Interviewer: The surface in question is a patch of strands and loops near the end of the chain shown, on an acetyltransferase from Pirellulaceae, possibly just one domain of it. The two chains are these.
Target sequence: MMARQHCHMVNTTEPRAAKLRCSILKELFGSGGDSVWLEPPFRCDNGTNIYLGEKVYFNFDCVILDVCEVRIGNKVFIAPGVHIYAATHPLDAN
Starting binder, a minibinder: GRRSRRVEFPLRGRRYRVEVSIDYDPRRDIATVDFALYDLDSGRRVLASGRLEVPDFRENIESVKYIHSSNPEVRRRYRRLVEEILAEQ
What does the binder cover there?

Designer: Mostly strand edges and the loops between them. Binder strand 47–53 runs along the target, its backbone pairing with the target's Y85, H83, A79 and F77. Binder L52 sits on the target's oily V76 and I78. At one end, binder D56 forms a salt bridge with target K75, and S63 reaches the G73–N74 turn. At the other, L11, R12 and Y16 lie against target L91. Every structure here is a computer model and every verdict a prediction derived from it; nothing has been measured.

Interviewer: The starting design is the current lead, then. The first round combines R12S, R14K, E53G and Y66R. R12 packs against target L91, R14 against P90, E53 pairs backbone to backbone with F77, and Y66 grazes R71. Do these changes damage the interface?

Designer: Yes, predicted binding suffers badly, and the current lead stays. The model no longer settles on a placement, so there are no new contacts to read. Glycine at 53 may loosen the pairing strand, but four changes came together and none can be singled out.

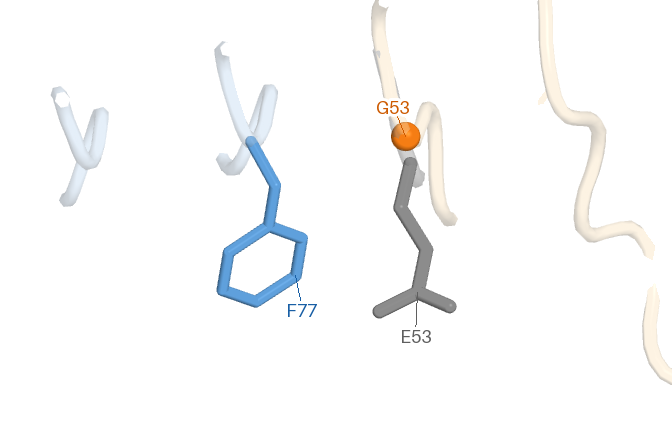
Close-up of E53G beside target F77, with the old side chain in gray, the new one in orange and the target's residues in blue. Throughout, dashed lines are the polar contacts of just the one model drawn; the text follows the consensus of the predictions, so the two can differ.

Interviewer: Next is P55M alone. P55 sits in the loop after the pairing strand, against target K75 and F77. Tighter or looser than the current lead?

Designer: Tighter, by prediction, so P55M is carried forward. M55 still rests on F77, and its backbone now pairs with K75's. Proline has no backbone N–H to offer, which probably explains why methionine does better.

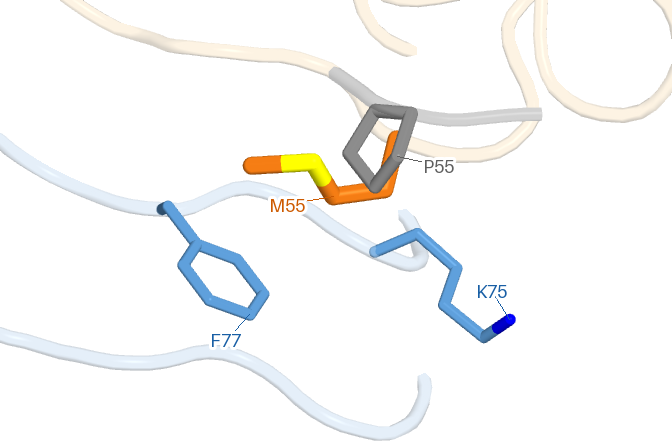
Close-up of P55M with target residues K75 and F77.

Interviewer: Now F35L, A48V, E53G and M55N. F35 only grazes target V82, A48 packs on I84, E53 has its backbone pair with F77, and M55 has the contacts you just described. What would you expect?

Designer: Weaker binding, likely, so the current lead stands. G53 and N55 keep their backbone pairs, and N55 still touches F77. L35 has no steady contact, though, and V48 only grazes H83 and I84. Lost oily contact around I84 is a plausible cost, but the round can't say which change matters most.

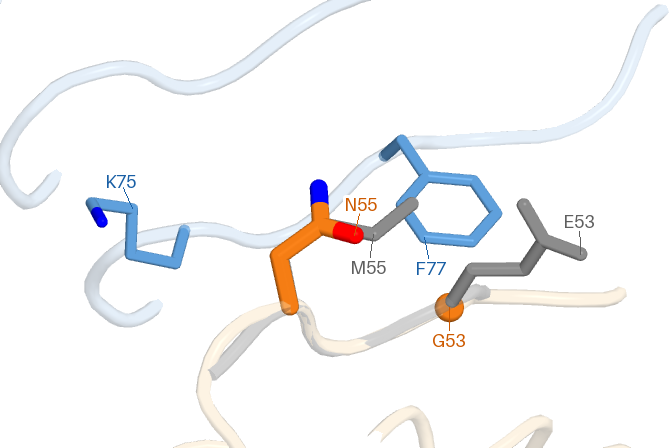
Close-up of M55N and E53G with target residues K75 and F77.

Interviewer: Then L47I with M55D. L47's backbone pairs with target Y85 while its side chain packs on H89; M55 pairs with K75 and covers F77. Does this strengthen, weaken or preserve binding?

Designer: Weakens it, by this estimate, and by a lot. The lead is unchanged. Both backbone pairs survive, I47 leans on Y85 instead of H89, and S70 loses a hydrogen bond to D92. Those shifts look too small for so large a predicted drop. A charged D55 against oily F77 may contribute, but the pair isn't separated.

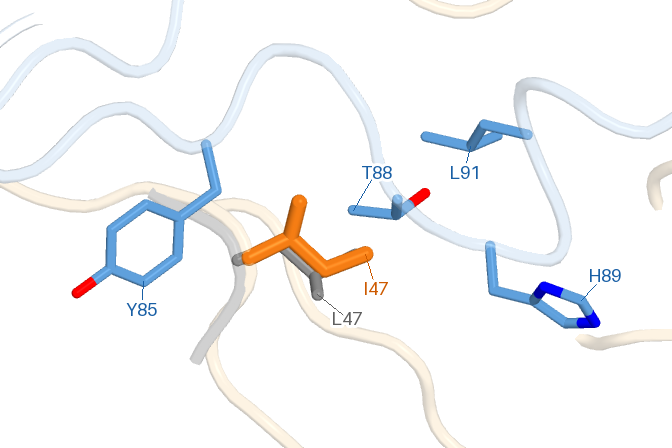
Close-up of L47I with target residues Y85, T88, H89 and L91.

Interviewer: Rate this one: L47P, R51L, I67V and H68F. L47 is as before, R51 pairs with and packs on target A79, I67 has no steady contact, and H68 packs on V70 and R71, its side chain also bonding to R71's backbone.

Designer: Hurts, by prediction, and it isn't adopted. P47 loses the pair with Y85, as expected of a residue without a backbone N–H, and the neighboring S49–H83 pair goes too. L51 keeps its pair with A79, V67 still has no steady contact, and F68 moves onto V70, I72 and I84. Proline inside a pairing strand is the likeliest culprit, though not an isolated one.

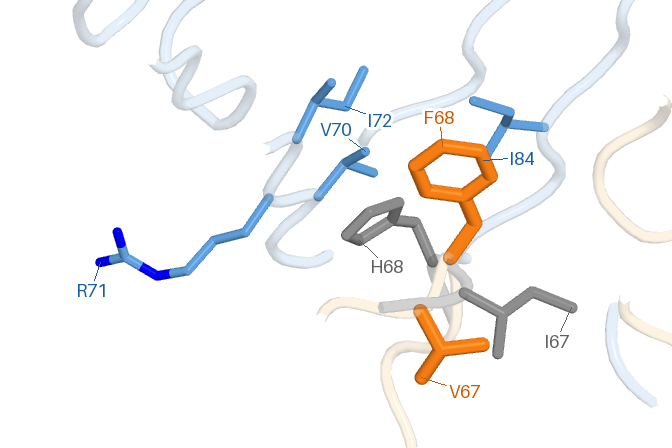
Close-up of H68F and I67V with target residues V70, R71, I72 and I84.

Interviewer: Any binding benefit from L47Y, L52F, S63D and S70H together? L47 holds Y85 and H89, L52 packs on V76 and I78, S63 packs on G73 and bonds to N74's backbone, and S70 touches C68 and bonds to D92.

Designer: None; it's a predicted liability, and a large one. The current lead remains. The model finds no dependable placement. Three of the four new side chains are much bulkier than the old ones, so crowding is possible, but the blame can't be divided.

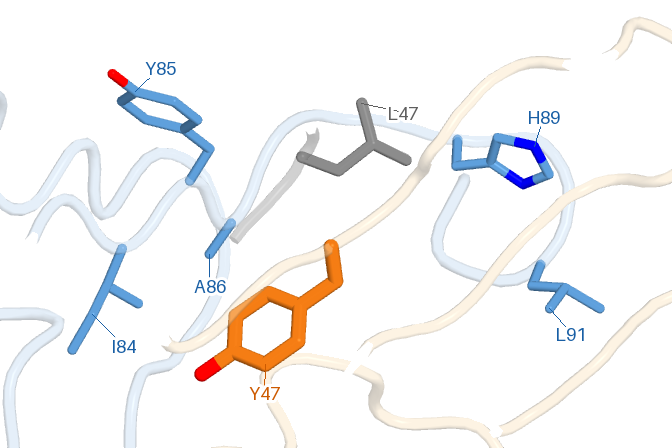
Close-up of L47Y with target residues I84, Y85, A86, H89 and L91.

Interviewer: Next come A48Y, S49R, N60F and V74L. A48 packs on target I84, S49 pairs with H83 through its backbone, N60 packs on K75, and V74 touches L91. Does this damage the interface?

Designer: Yes, severely, by prediction, so nothing is carried forward. Again no trustworthy pose emerges. Large side chains at 48 and 49, where the strands run close, may not fit, but that is a guess about a mixed round.

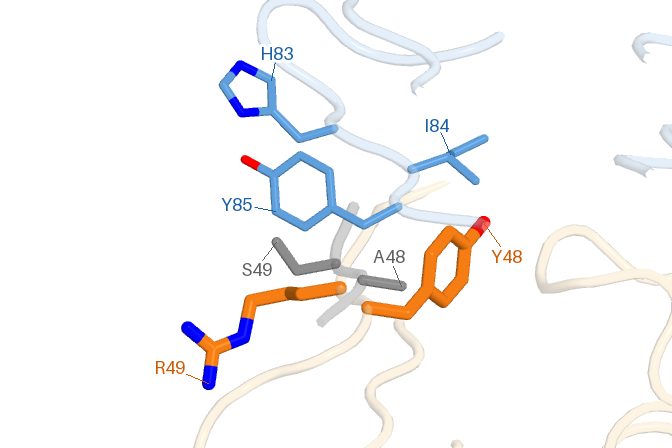
Close-up of A48Y and S49R with target residues H83, I84 and Y85.

Interviewer: A single change now: L52N. L52 packs on target V76 and I78. Tighter or looser?

Designer: Much looser, by prediction, and the lead holds. The modeled placement falls apart. With only one change, the effect belongs to position 52: polar asparagine is probably a poor partner for two oily side chains.

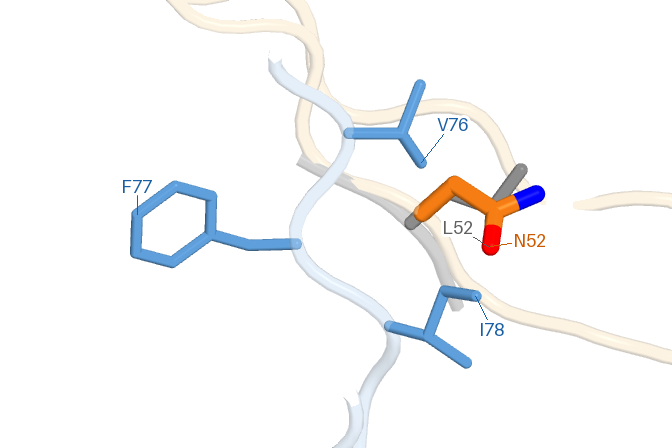
Close-up of L52N with target residues V76, F77 and I78.

Interviewer: What would you expect from R12L, E53A, D56N and H68R? R12 now bonds to the backbone of target A93, E53 pairs with F77, D56 has its salt bridge with K75, and H68 has its contacts with V70 and R71.

Designer: Far weaker binding, likely, so the current lead stays. No reliable pose comes back. D56N removes the negative charge that K75 pairs with, and H68R sets a positive charge near R71. Either could hurt, and the round doesn't tell them apart.

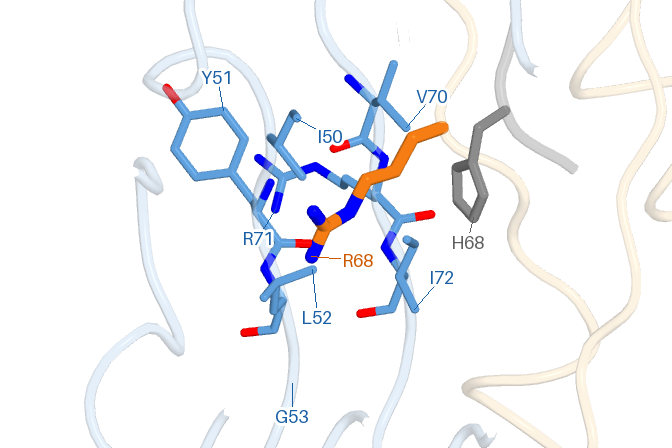
Close-up of H68R, the variant laid onto the earlier design's pose, with target residues V70, R71 and I72.

Interviewer: S49T on its own, then. S49 pairs backbone to backbone with target H83. Strengthens, weakens or preserves?

Designer: Preserves it, by this estimate, so there is no reason to replace the lead. T49 keeps the H83 pair. That contact comes from the backbone, so a modest side-chain change probably matters little.

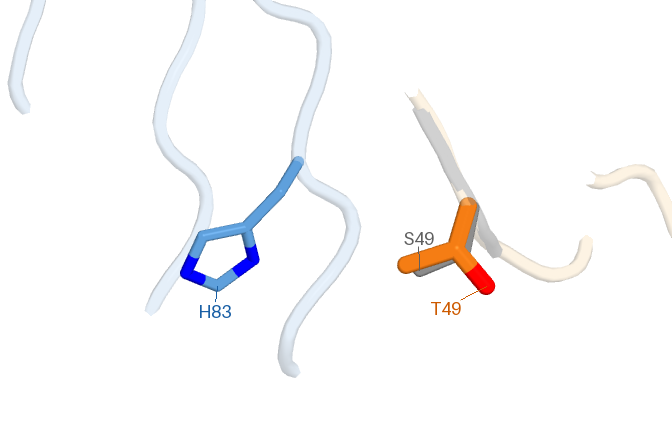
Close-up of S49T with target residue H83.

Interviewer: Rate L37M, E53L, E62D and I67V. L37 grazes target L91, E53 pairs with F77 through its backbone, and E62 and I67 have no steady contact.

Designer: Helps, by prediction, and all four changes enter the current lead. L53 keeps the F77 pair, V67 now grazes R71, and S70 picks up A86; M37 and D62 touch nothing steadily. The contacts barely explain the gain, and no single change can claim it.

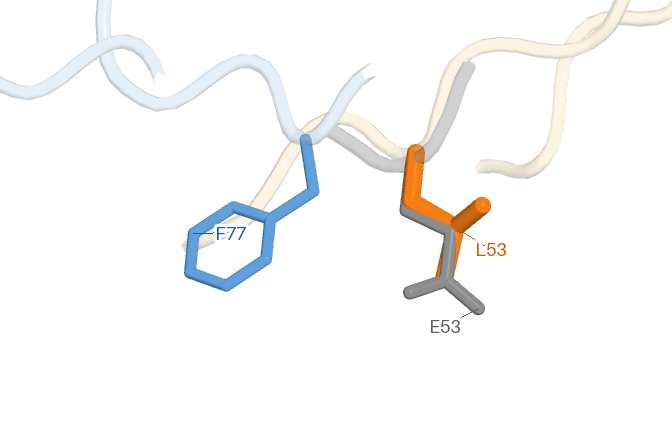
Close-up of E53L with target residue F77.

Interviewer: Any benefit from M55F? M55 pairs with target K75 and packs on F77.

Designer: No benefit, no harm, by prediction, and the lead is kept. F55 makes the same two contacts. One large oily side chain seems to serve as well as another against F77.

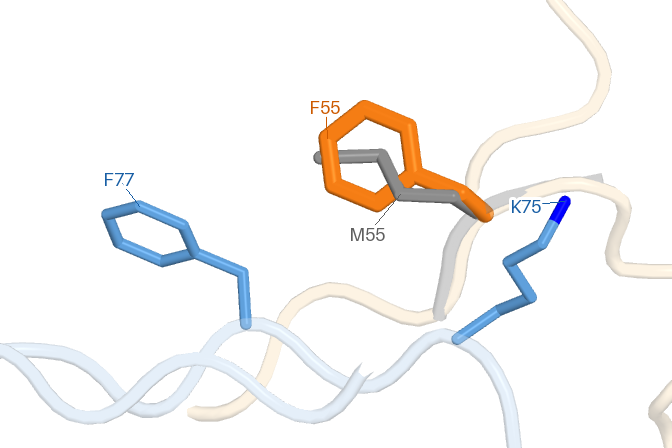
Close-up of M55F with target residues K75 and F77.

Interviewer: Next, R44T with V54D. R44 has no steady contact, and V54 grazes target N74, K75 and V76. Is the interface damaged?

Designer: Yes, binding likely suffers, and the pair is dropped. T44 touches nothing steadily and D54 grazes the same three residues, but D56 loses its salt bridge with K75 and A48 loses I84. A second acid so near K75 may disturb that charge pairing, though R44T came along too.

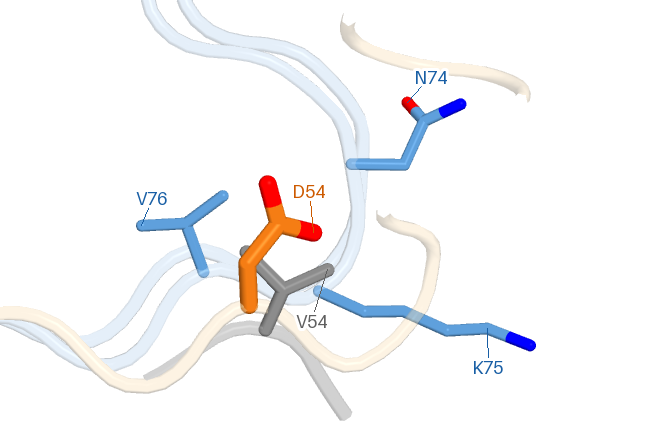
Close-up of V54D with target residues N74, K75 and V76.

Interviewer: S63Q alone: S63 packs on target G73, and its side chain bonds to N74's backbone. Tighter or looser?

Designer: Much looser, by prediction, so S63 stays. Q63 packs on G73 and N74 but loses the bond to N74's backbone. The longer side chain probably suits this tight turn poorly.

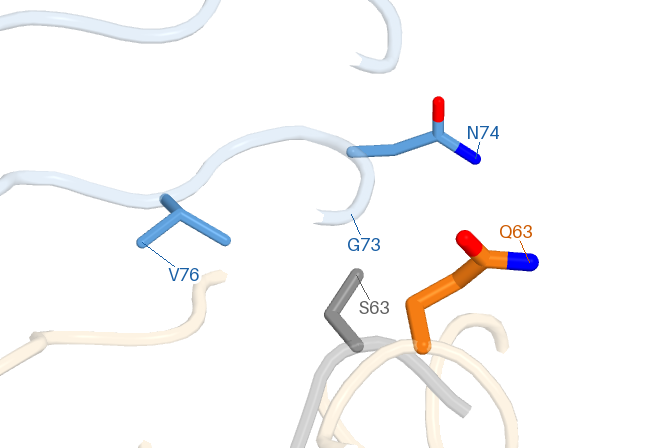
Close-up of S63Q with target residues G73, N74 and V76.

Interviewer: And S63T, a smaller step from the same serine and the same contacts?

Designer: Expect weaker binding, likely, though the predicted loss is less than with glutamine. The lead still keeps serine. T63 retains both contacts, while S70 lets go of A86. Since the bond survives, added bulk is the likelier problem.

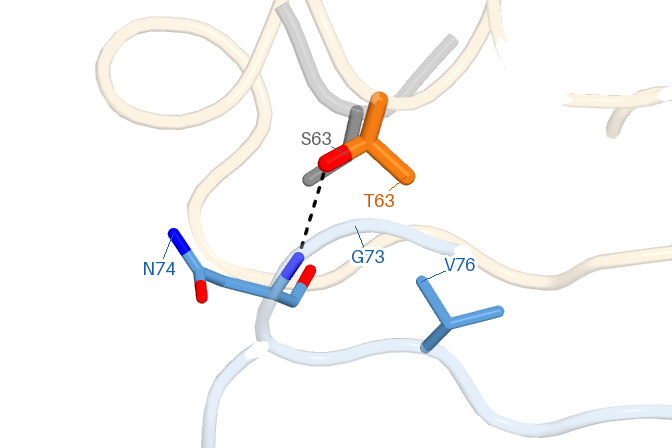
Close-up of S63T with target residues G73, N74 and V76.

Interviewer: Now R12M, F35Q, R44Y and L52Y. R12 bonds to the backbone of target L91, F35 packs on I84, R44 is free, and L52 covers V76 and I78. Strengthens, weakens or preserves?

Designer: Weakens it greatly, by this estimate, and the current lead stays. Y52 still covers V76 and I78, M12 packs on L91, and Y44 touches nothing steadily. Q35 loses I84, as does A48, and the S49–H83 pair disappears. Polar glutamine is a poor stand-in for phenylalanine against I84, but that is one suspect among four.

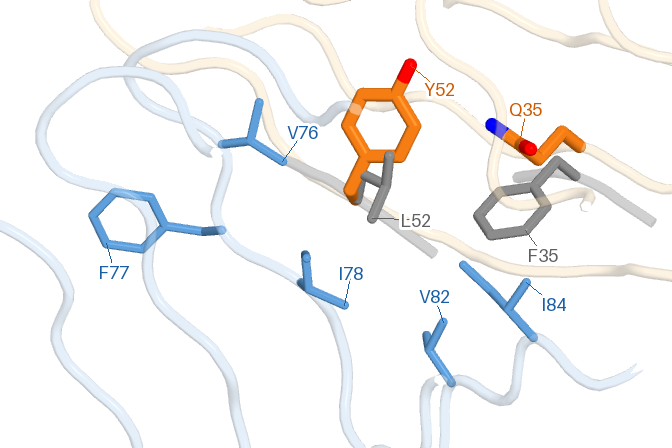
Close-up of L52Y and F35Q with target residues V76, F77, I78, V82 and I84.

Interviewer: Rate S49L with Y66W. S49 pairs with target H83 through its backbone, and Y66 packs on R71.

Designer: Helps, by prediction, and both changes join the current lead. L49 keeps the H83 pair, W66 moves onto I84, and V67 gains a backbone pair with R71, while A48 gives up I84. Broad, oily tryptophan plausibly suits I84, but the two changes aren't separated.

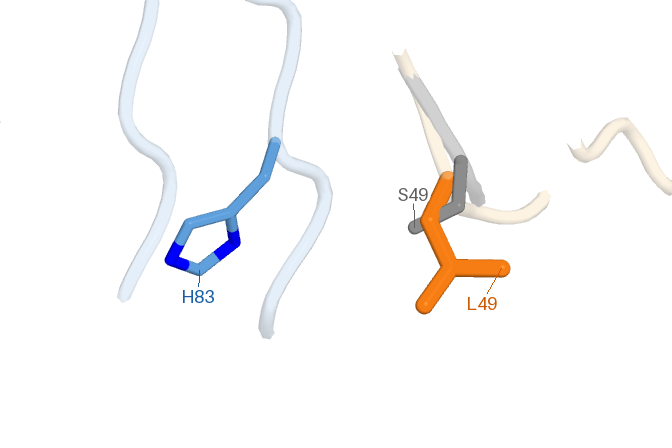
Close-up of S49L with target residue H83.

Interviewer: Any benefit from V67Q? V67 pairs with target R71 through its backbone and packs on it.

Designer: None; it's a large predicted liability, and V67 stays. Q67 has no steady contact, the whole pose shifts, and the L49–H83 pair is lost. Glutamine is longer and more polar than valine, which may be what this spot rejects.

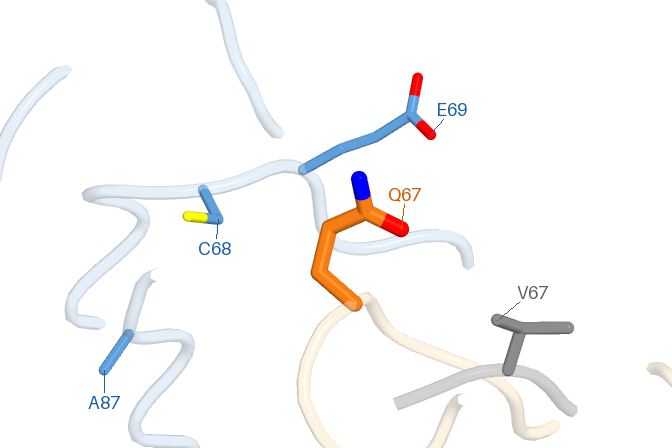
Close-up of V67Q, the old binder laid onto the new pose, with target residues C68, E69 and A87.

Interviewer: So which design comes out on top?

Designer: The one carrying P55M, L37M, E53L, E62D, I67V, S49L and Y66W. It is predicted to bind far better than the start, with a confidently modeled interface. Whether it truly binds is unknown.
Final binder: GRRSRRVEFPLRGRRYRVEVSIDYDPRRDIATVDFAMYDLDSGRRVLALGRLLVMDFRENIDSVKWVHSSNPEVRRRYRRLVEEILAEQ

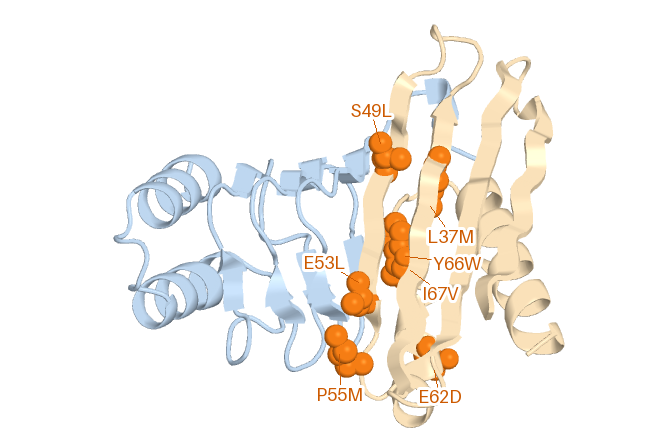
The whole final complex, with the target in pale blue, the binder in pale orange and the side chains that differ from the start as orange spheres.

Interviewer: What does this target want from a binder?

Designer: The predictions favor an unbroken strand at 47–53, pairing with target Y85, H83, A79 and F77. Avoid proline at 47; the other replacements tried there also sat in losing rounds. Position 49 tolerates threonine, and leucine appears in a winning pair. Leucine at 53 also came in a winning group, while glycine and alanine appeared only in losing ones.

At 52, keep leucine over V76 and I78: asparagine alone is heavily penalized, and the aromatics tried there came only in losing mixtures. At 55, methionine or phenylalanine suits F77, whereas asparagine and aspartate appeared only in losing rounds. Keep D56 for K75's positive charge, and avoid adding an acid at 54, though neither point was tested alone.

Serine at 63 is the clearest small-residue demand, because both larger replacements lose on their own. Valine at 67 beats glutamine decisively by prediction, and tryptophan at 66 looks promising against I84, with its share of the credit unsettled.